Interviewer: A tyrosine on one of the target's helices offers both a ring to pack against and a hydroxyl for hydrogen bonding. The protein is an Rrf2 family transcriptional regulator from unclassified Candidatus Melainabacteria, possibly just one domain of it.

The target sequence is: MPGILKFSEGISISIRAMLYLLSEEDKLISVKEIATILNVSEGHLAKVMQQLAKEKLIDSVRGPKGGFKLKKSGKEIKLIEIYEIIEGPFQVKDCVFNPICEGDCSLRKLVVSANEKFFNYFKNTTLEELLDSTQCKNKFKEKQRNLIKIK

The starting binder, a 67-residue minibinder of three helices, is: SEDEKFFKKLVDKFDEILSLLLKGKFEEAEKLLKEAKKEVEKKKKSPFYKFMMEMIDFLENFHKNFN

In silico complex, binder last:
Amino acid sequence: MPGILKFSEGISISIRAMLYLLSEEDKLISVKEIATILNVSEGHLAKVMQQLAKEKLIDSVRGPKGGFKLKKSGKEIKLIEIYEIIEGPFQVKDCVFNPICEGDCSLRKLVVSANEKFFNYFKNTTLEELLDSTQCKNKFKEKQRNLIKIK
Amino acid sequence: SEDEKFFKKLVDKFDEILSLLLKGKFEEAEKLLKEAKKEVEKKKKSPFYKFMMEMIDFLENFHKNFN
């Protein structure tokens, strides 16, 4: 299969967790709170958050008052950075028509060109741009209000 | 070929759909995506079929997770 961007559950959780951290600015947020707001498994989220912290997109602080926060500005974080931490480097792999395809196959060139367009979108889109364009911020605020009412 | 012409037009449509999704225009993107999927499903014999369906799957998951 040619190297196409896959939208895995890990990518979805990763981007949404990063958007939540961005929406809370410089606060340390626990994995439990993030998992509750996103309605996702704490175990899967913890794995993803550790990968992001290892690659220095987020800071991790241990202890009862610990948690996670972004390590750099949402204007400096491109979606492709998150993708490659979770799924590995984007690569154009073997041709979908033949694993031993010659390099000048016109069909392969068209598929490669299409993959590059989608890669460039993720390379050029920042986390802040995504937060501003989606409904995630409003949904986070609604979830937070519901948690306060329960307490 | 006809399959190549269709594929080139479809890639332009996918590019438009992704641009709409990244701008938060989810209703507009959904309409175009449904149309594109219907057209691709008529092309099961195309050498591009699997690739086109993978692109549709990516765009559908983007729409589902960020709308």

What kind of evidence do we have?

Designer: Every structure and binding effect here is computed, and none is measured.

Interviewer: Does S19E, in the binder's first helix, push predicted affinity up or down?

Designer: Down, by a lot. Binder Ser19 rests against that tyrosine, the target's Tyr121. With glutamate, the model cannot place the binder reliably. A longer, charged side chain may fit poorly so close to the ring. We keep the starting design as the working design.

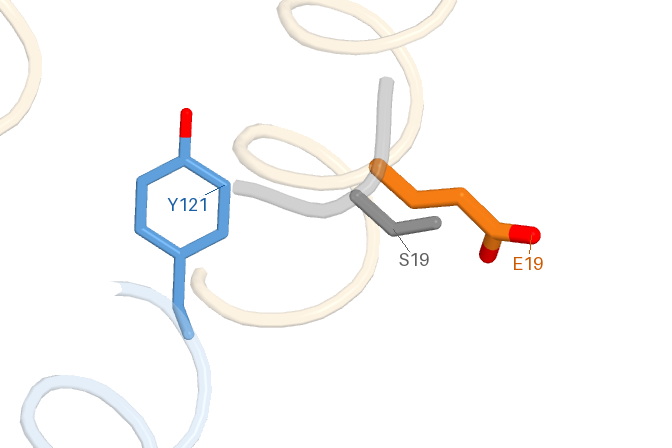
S19E beside target Tyr121, with the old side chain gray, the new one orange and target residues blue. Each close-up shows one of several predicted models, with close polar atoms joined by dashes; the text follows the consensus of the predictions, so the two can differ.

Interviewer: Would the D15N design be expected to bind less well than the working design?

Designer: Yes, less well. Binder Asp15 packs against target Tyr121 and hydrogen-bonds to it. Asparagine is nearly the same size, yet gives no dependable binding arrangement. I suspect the negative charge is useful here, so aspartate stays.

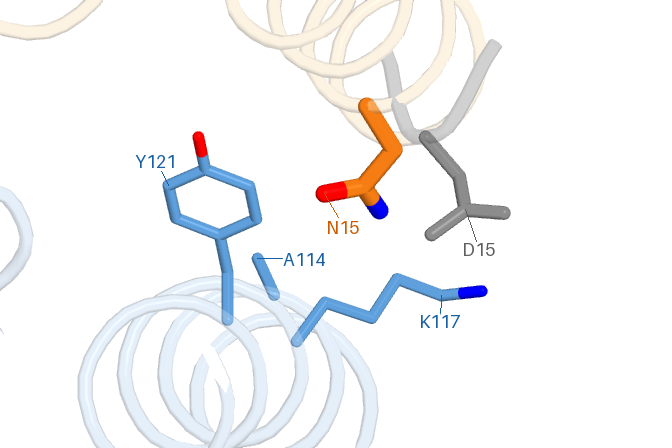
D15N with target Ala114, Lys117 and Tyr121.

Interviewer: With F66H, in the third helix, is predicted binding increased, decreased or unchanged?

Designer: Greatly decreased. Binder Phe66 nestles among the target's Phe7, Ile15, Arg16, Leu19 and Leu130, a mostly hydrophobic group. Histidine leaves the placement uncertain. Its smaller, more polar ring is probably costly to bury there, and we drop it.

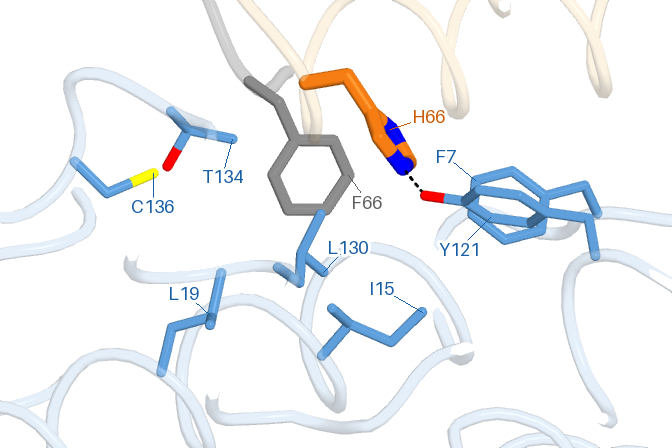
F66H with target residues including Phe7, Ile15, Leu19 and Leu130.

Interviewer: Is F14L, in the first helix, expected to enhance or reduce affinity?

Designer: To enhance it. Leucine packs against target Phe118 just as phenylalanine does, and binder Met55 now reaches target Ala114. A smaller hydrophobic side chain may let the helices settle more closely onto the target. F14L enters the working design.

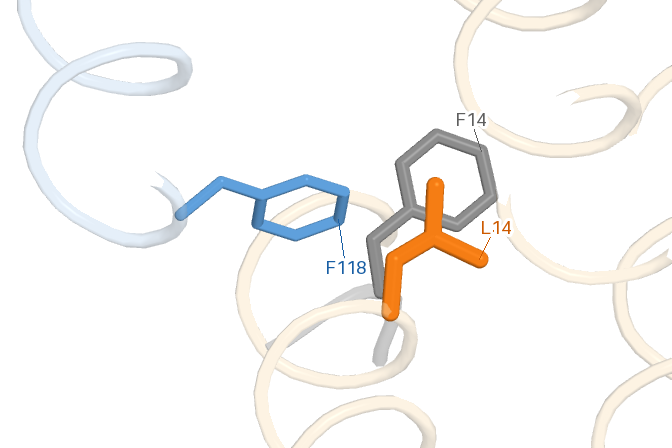
F14L beside target Phe118.

Interviewer: Does the K23Y design lose affinity in the predictions?

Designer: Yes, a great deal. Binder Lys23, in the first helix, only grazes target Ser133, and with tyrosine no convincing complex emerges. So faint a contact doesn't explain the loss. Lysine stays.

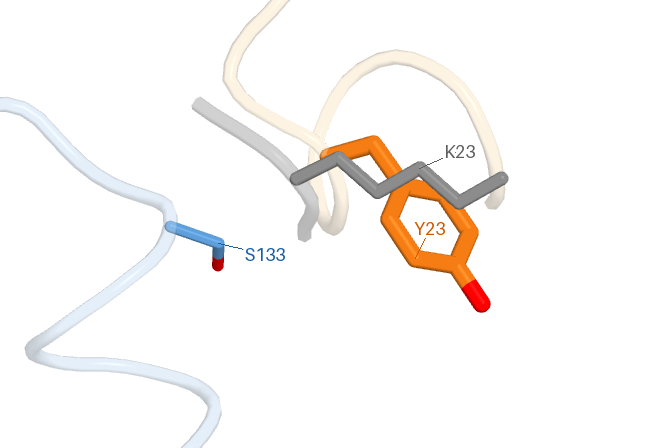
K23Y near target Ser133.

Interviewer: Choose a label for the modelled effect of E54Q: beneficial, detrimental or neutral.

Designer: Beneficial. In the third helix, binder Glu54 merely brushes the target's Met1 and Ile4, whereas glutamine packs against Ile4. An uncharged side chain of the same length plausibly sits more easily beside a hydrophobic residue. E54Q is carried forward.

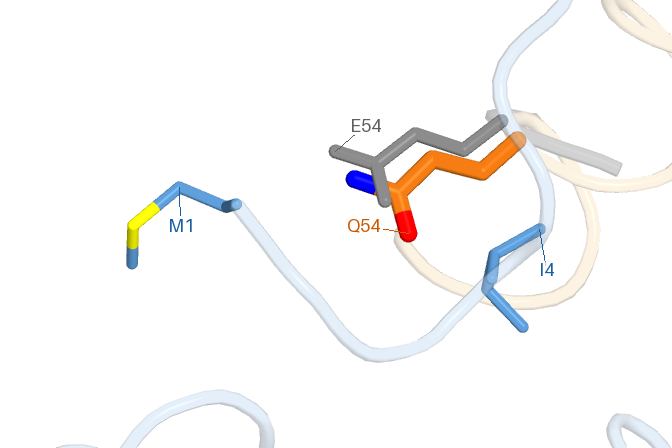
E54Q with target Met1 and Ile4.

Interviewer: Which way does F66Y move predicted affinity?

Designer: Sharply down. Binder Phe66 has its familiar neighbours, including target Ile15, Leu19 and Leu130, and here also touches Thr134. Adding just a hydroxyl leaves no trustworthy binding geometry. Together with histidine, this suggests the pocket dislikes polar atoms on the ring. We keep phenylalanine.

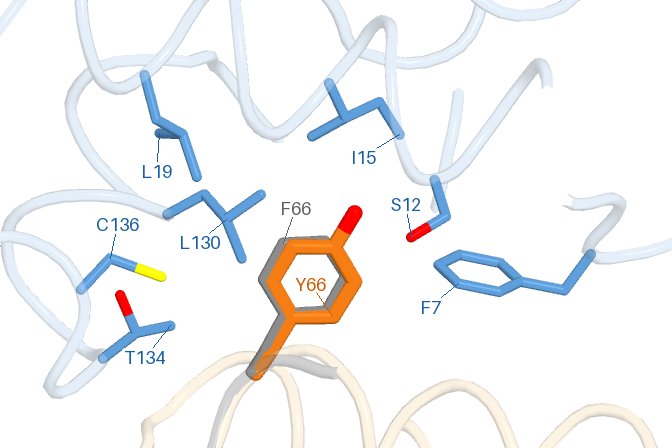
F66Y with target residues including Phe7, Ile15, Leu19, Leu130 and Thr134.

Interviewer: Would a design with both E27K and N65H bind less well than the working design?

Designer: No, it is predicted to bind better. Binder position 27, in the second helix, makes no lasting target contact with either side chain. In the third helix, Asn65 packs on target Phe7 and hydrogen-bonds to target Ser12; histidine keeps that bond and packs against Ser12 instead. The closer fit could help, but so could the charge reversal, and neither is tested alone. Both are carried forward.

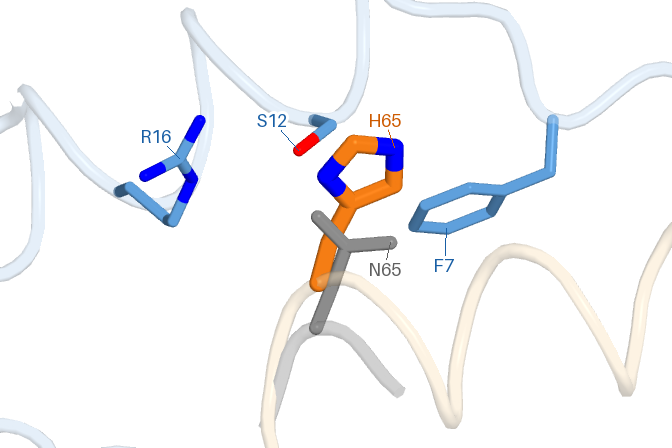
N65H with target Phe7, Ser12 and Arg16.

Interviewer: How would you classify predicted binding after F7V, in the binder's first helix?

Designer: Decreased. The binder's Phe7 spans target Leu110, Val111 and Ala114, while valine reaches only Leu110. Binder Gln54 gains packing on target Ile4, but binder Glu4 slips off Leu110 and binder Leu14 off Phe118. Valine seems too short for this hydrophobic stretch, so it is set aside.

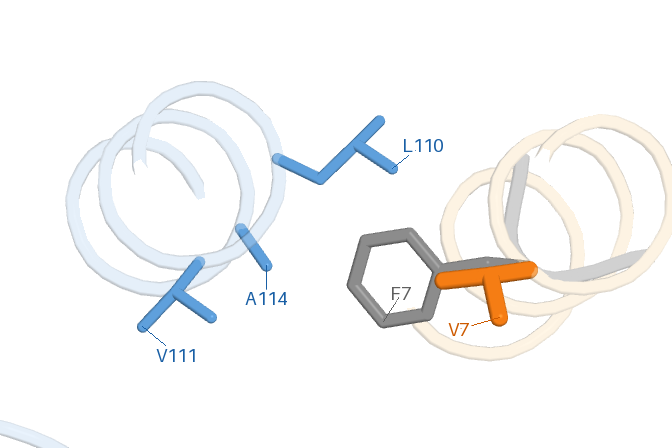
F7V with target Leu110, Val111 and Ala114.

Interviewer: Should N67W, at the binder's C-terminus, enhance or reduce affinity?

Designer: It is expected to reduce it greatly. Tryptophan preserves the backbone hydrogen bond that Asn67 makes to target Lys139 and adds packing on target Thr134, while binder Phe7 loses target Ala114. The bulky ring might shift the binder, though these contacts hardly account for so large a drop. Asparagine stays.

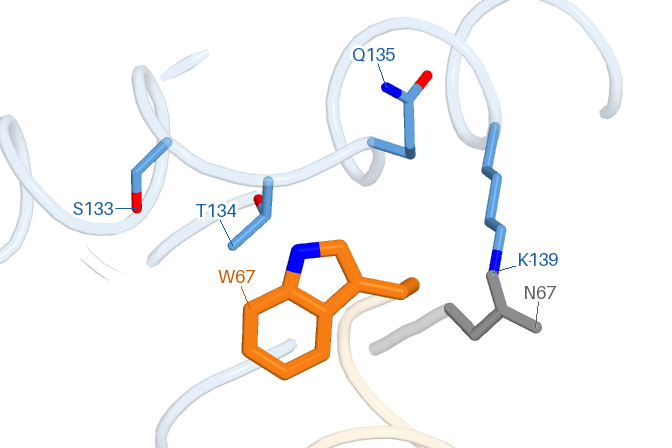
N67W with target Ser133, Thr134, Gln135 and Lys139.

Interviewer: Does the binder lose predicted affinity with F7Q?

Designer: Yes, heavily. Like valine, glutamine holds on to target Leu110 but gives up Val111 and Ala114, with the same changes elsewhere. The heavier penalty may come from putting a polar amide on a hydrophobic surface. The working design is unchanged.

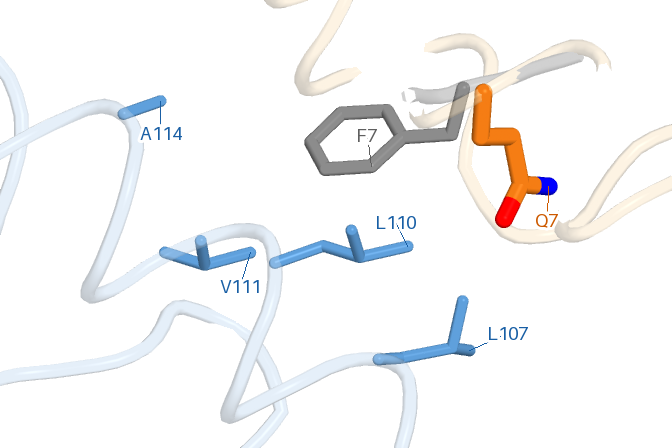
F7Q with target Leu107, Leu110, Val111 and Ala114.

Interviewer: And F7L in the binder: beneficial, detrimental or neutral?

Designer: Detrimental in the model. Leucine also touches only target Leu110, which binder Glu4 and Phe48 both let go, although binder Gln54 again picks up target Ile4. Across these substitutions, hydrophobic character seems to limit the damage, but only phenylalanine covers the whole patch, and we keep it.

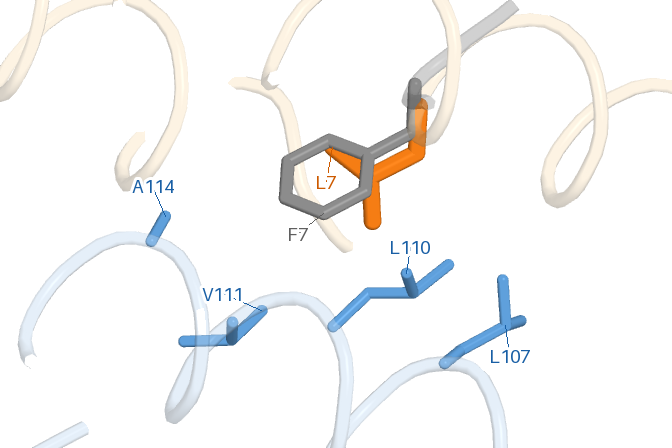
F7L with target Leu107, Leu110, Val111 and Ala114.

Interviewer: Do N61Y and F66L together push expected affinity up or down?

Designer: Far down. In the third helix, binder Asn61 packs on target Phe7 and hydrogen-bonds to its backbone, while binder Phe66 occupies its pocket. With both replaced, the binder's position becomes unclear. Tyrosine may break the bond, or leucine may underfill the pocket; the pair cannot tell us which. Neither is kept.

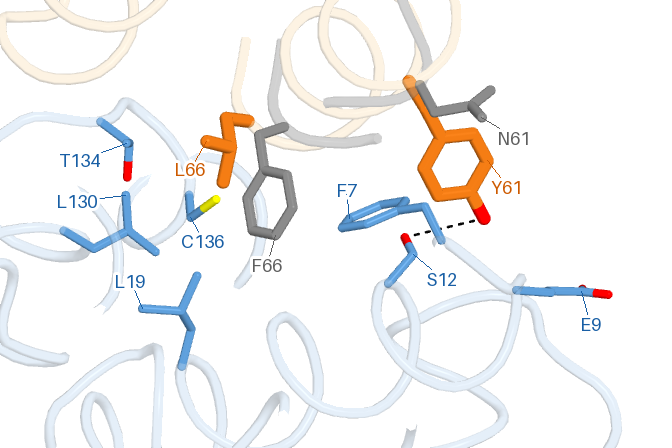
N61Y and F66L with target residues including Phe7, Ser12, Leu19 and Leu130.

Interviewer: Would the D15E design bind less well than the working design?

Designer: No, the prediction is that it binds better. Glutamate gives up the hydrogen bond from binder Asp15 to target Tyr121 but still packs on that residue, and now lies against target Lys117, forming a salt bridge. Binder Asp12 also pairs with Lys117, while binder Val11 loses touch with it. Given the asparagine result, this position appears to favor a negative charge, ideally with extra reach. D15E joins the working design.

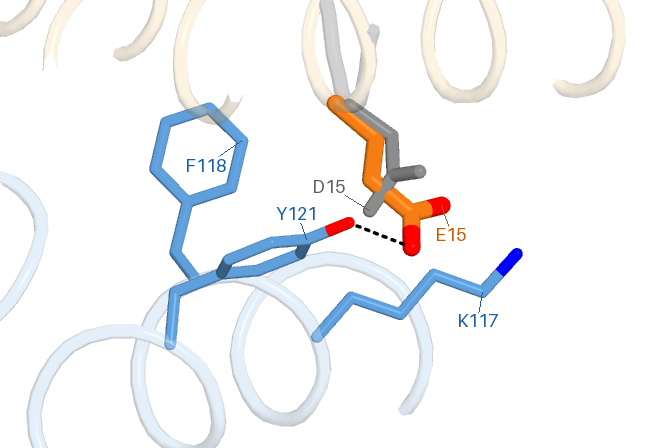
D15E with target Lys117, Phe118 and Tyr121.

Interviewer: Does K43R leave computed binding increased, decreased or unchanged?

Designer: Essentially unchanged. Binder position 43 lies in a loop, where neither positively charged side chain engages the target consistently. Binder Phe58 gains contact with target Phe90, with no evident benefit. Lysine stays.

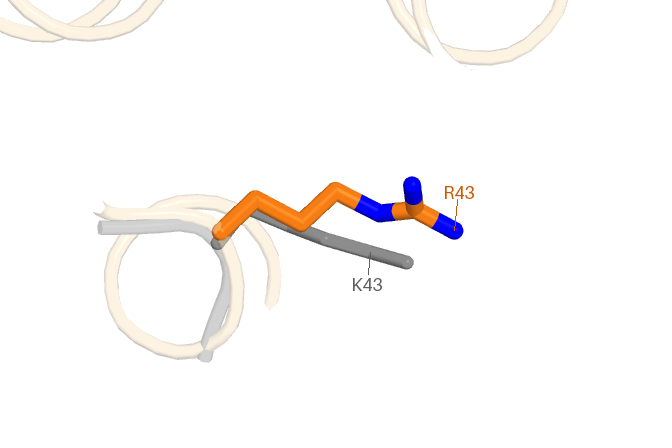
K43R, with no target residue close enough to draw.

Interviewer: Is L22A expected to be enhancing or reducing?

Designer: Strongly reducing. Binder Leu22, in the first helix, packs on target Tyr121 and makes a backbone hydrogen bond to target Ser133. Alanine keeps only the Tyr121 contact. Binder Val11 and Phe62 gain contacts, but binder Phe7 leaves target Ala114, Leu14 leaves target Phe118, and the Asp12 salt bridge to target Lys117 breaks. Leucine's bulk probably keeps the whole helix seated, so we retain it.

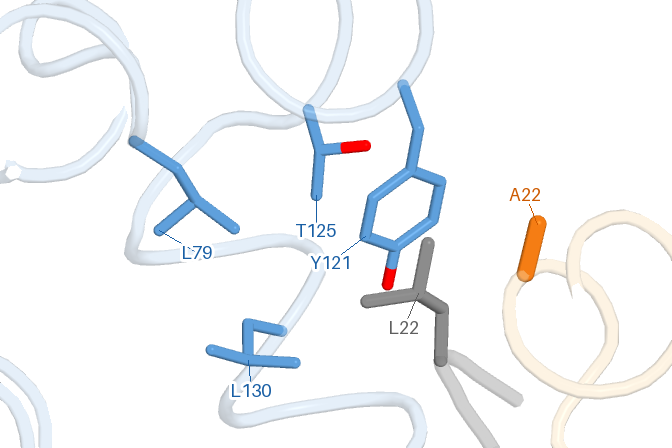
L22A with target Leu79, Tyr121, Thr125 and Leu130.

Interviewer: Does a design combining K43R and L59N lose affinity?

Designer: Yes, the predicted loss is large. Binder Arg43 stays clear of the target. In the third helix, binder Leu59 packs on target Phe118, and asparagine does not. Binder Leu14 also leaves Phe118, and binder Glu15 and Ser19 stop packing on target Tyr121, despite new contacts elsewhere. Since K43R alone is about neutral, L59N is the likely cause, putting a polar group into a hydrophobic cluster. Both are dropped.

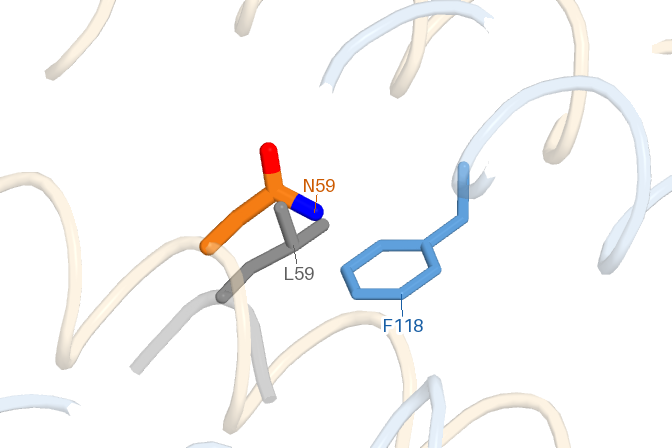
L59N beside target Phe118.

Interviewer: Which label suits D57E: beneficial, detrimental or neutral?

Designer: Neutral, as modelled. Binder position 57, in the third helix, keeps its charge and has no persistent target partner either way. Binder Phe58 again picks up target Phe90 without apparent gain. We keep aspartate.

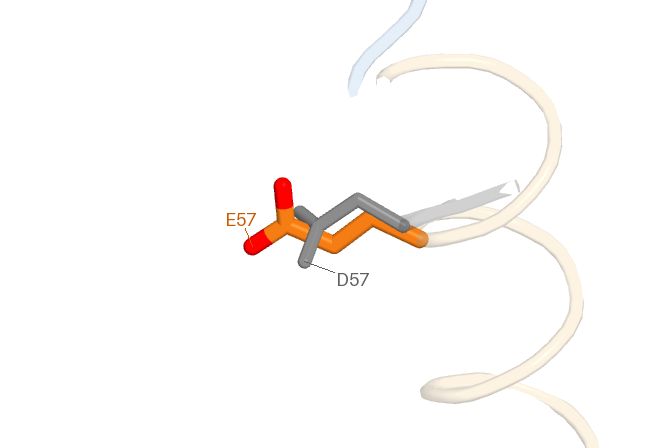
D57E, with no target residue near enough to show.

Interviewer: Does L10K combined with L59N send predicted affinity up or down?

Designer: Steeply down. Binder position 10, in the first helix, has no stable hold on the target as leucine or lysine. Binder Asn59 again lacks leucine's contact with target Phe118, and the binder docks differently. That fits a need for hydrophobic packing at 59, though L10K might also disturb the binder's fold. Neither is kept.

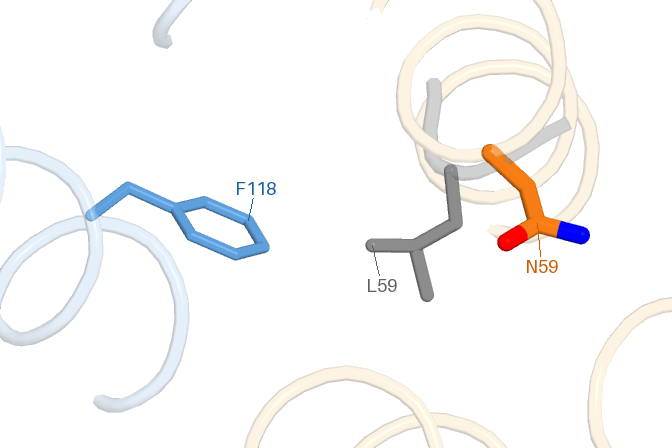
L59N next to target Phe118.

Interviewer: Which design is best overall?

Designer: The one carrying F14L, D15E, E27K, E54Q and N65H. It is predicted to bind far better than the starting design, with a confidently modelled interface.

Its sequence is: SEDEKFFKKLVDKLEEILSLLLKGKFKEAEKLLKEAKKEVEKKKKSPFYKFMMQMIDFLENFHKHFN

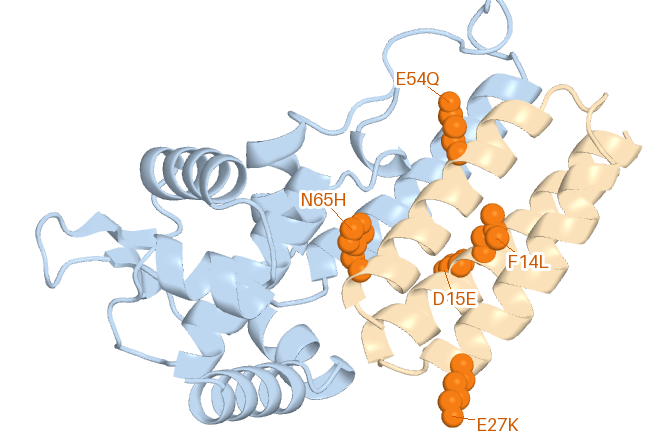
The final complex, with the target pale blue, the binder pale orange and side chains that differ from the start as orange spheres.

Interviewer: So what does this target want from a binder?

Designer: The predictions favor hydrophobic coverage by the first and third helices. Phenylalanine at binder position 7 spans target Leu110, Val111 and Ala114, and phenylalanine at 66 fits among target Phe7, Ile15 and Leu19. Leucines suit binder positions 14 and 59, against target Phe118, and position 22, against target Tyr121. Binder Phe48, Phe51, Met55 and Phe58 add packing, though no substitution tests them.

Among polar residues, the predictions favor glutamate at binder position 15, joining Asp12 at target Lys117, a small serine at 19 and uncharged glutamine at 54. Histidine at 65 hydrogen-bonds to target Ser12, but is supported only in combination with Lys27.

In the binder, they argue against polar groups at 7, 66 and probably 59, smaller side chains at 7 and 22, removing the charge at 15, glutamate at 19, and large aromatic rings at 23 and 67. Conservative substitutions away from the interface, at 43 and 57, are predicted to make little difference.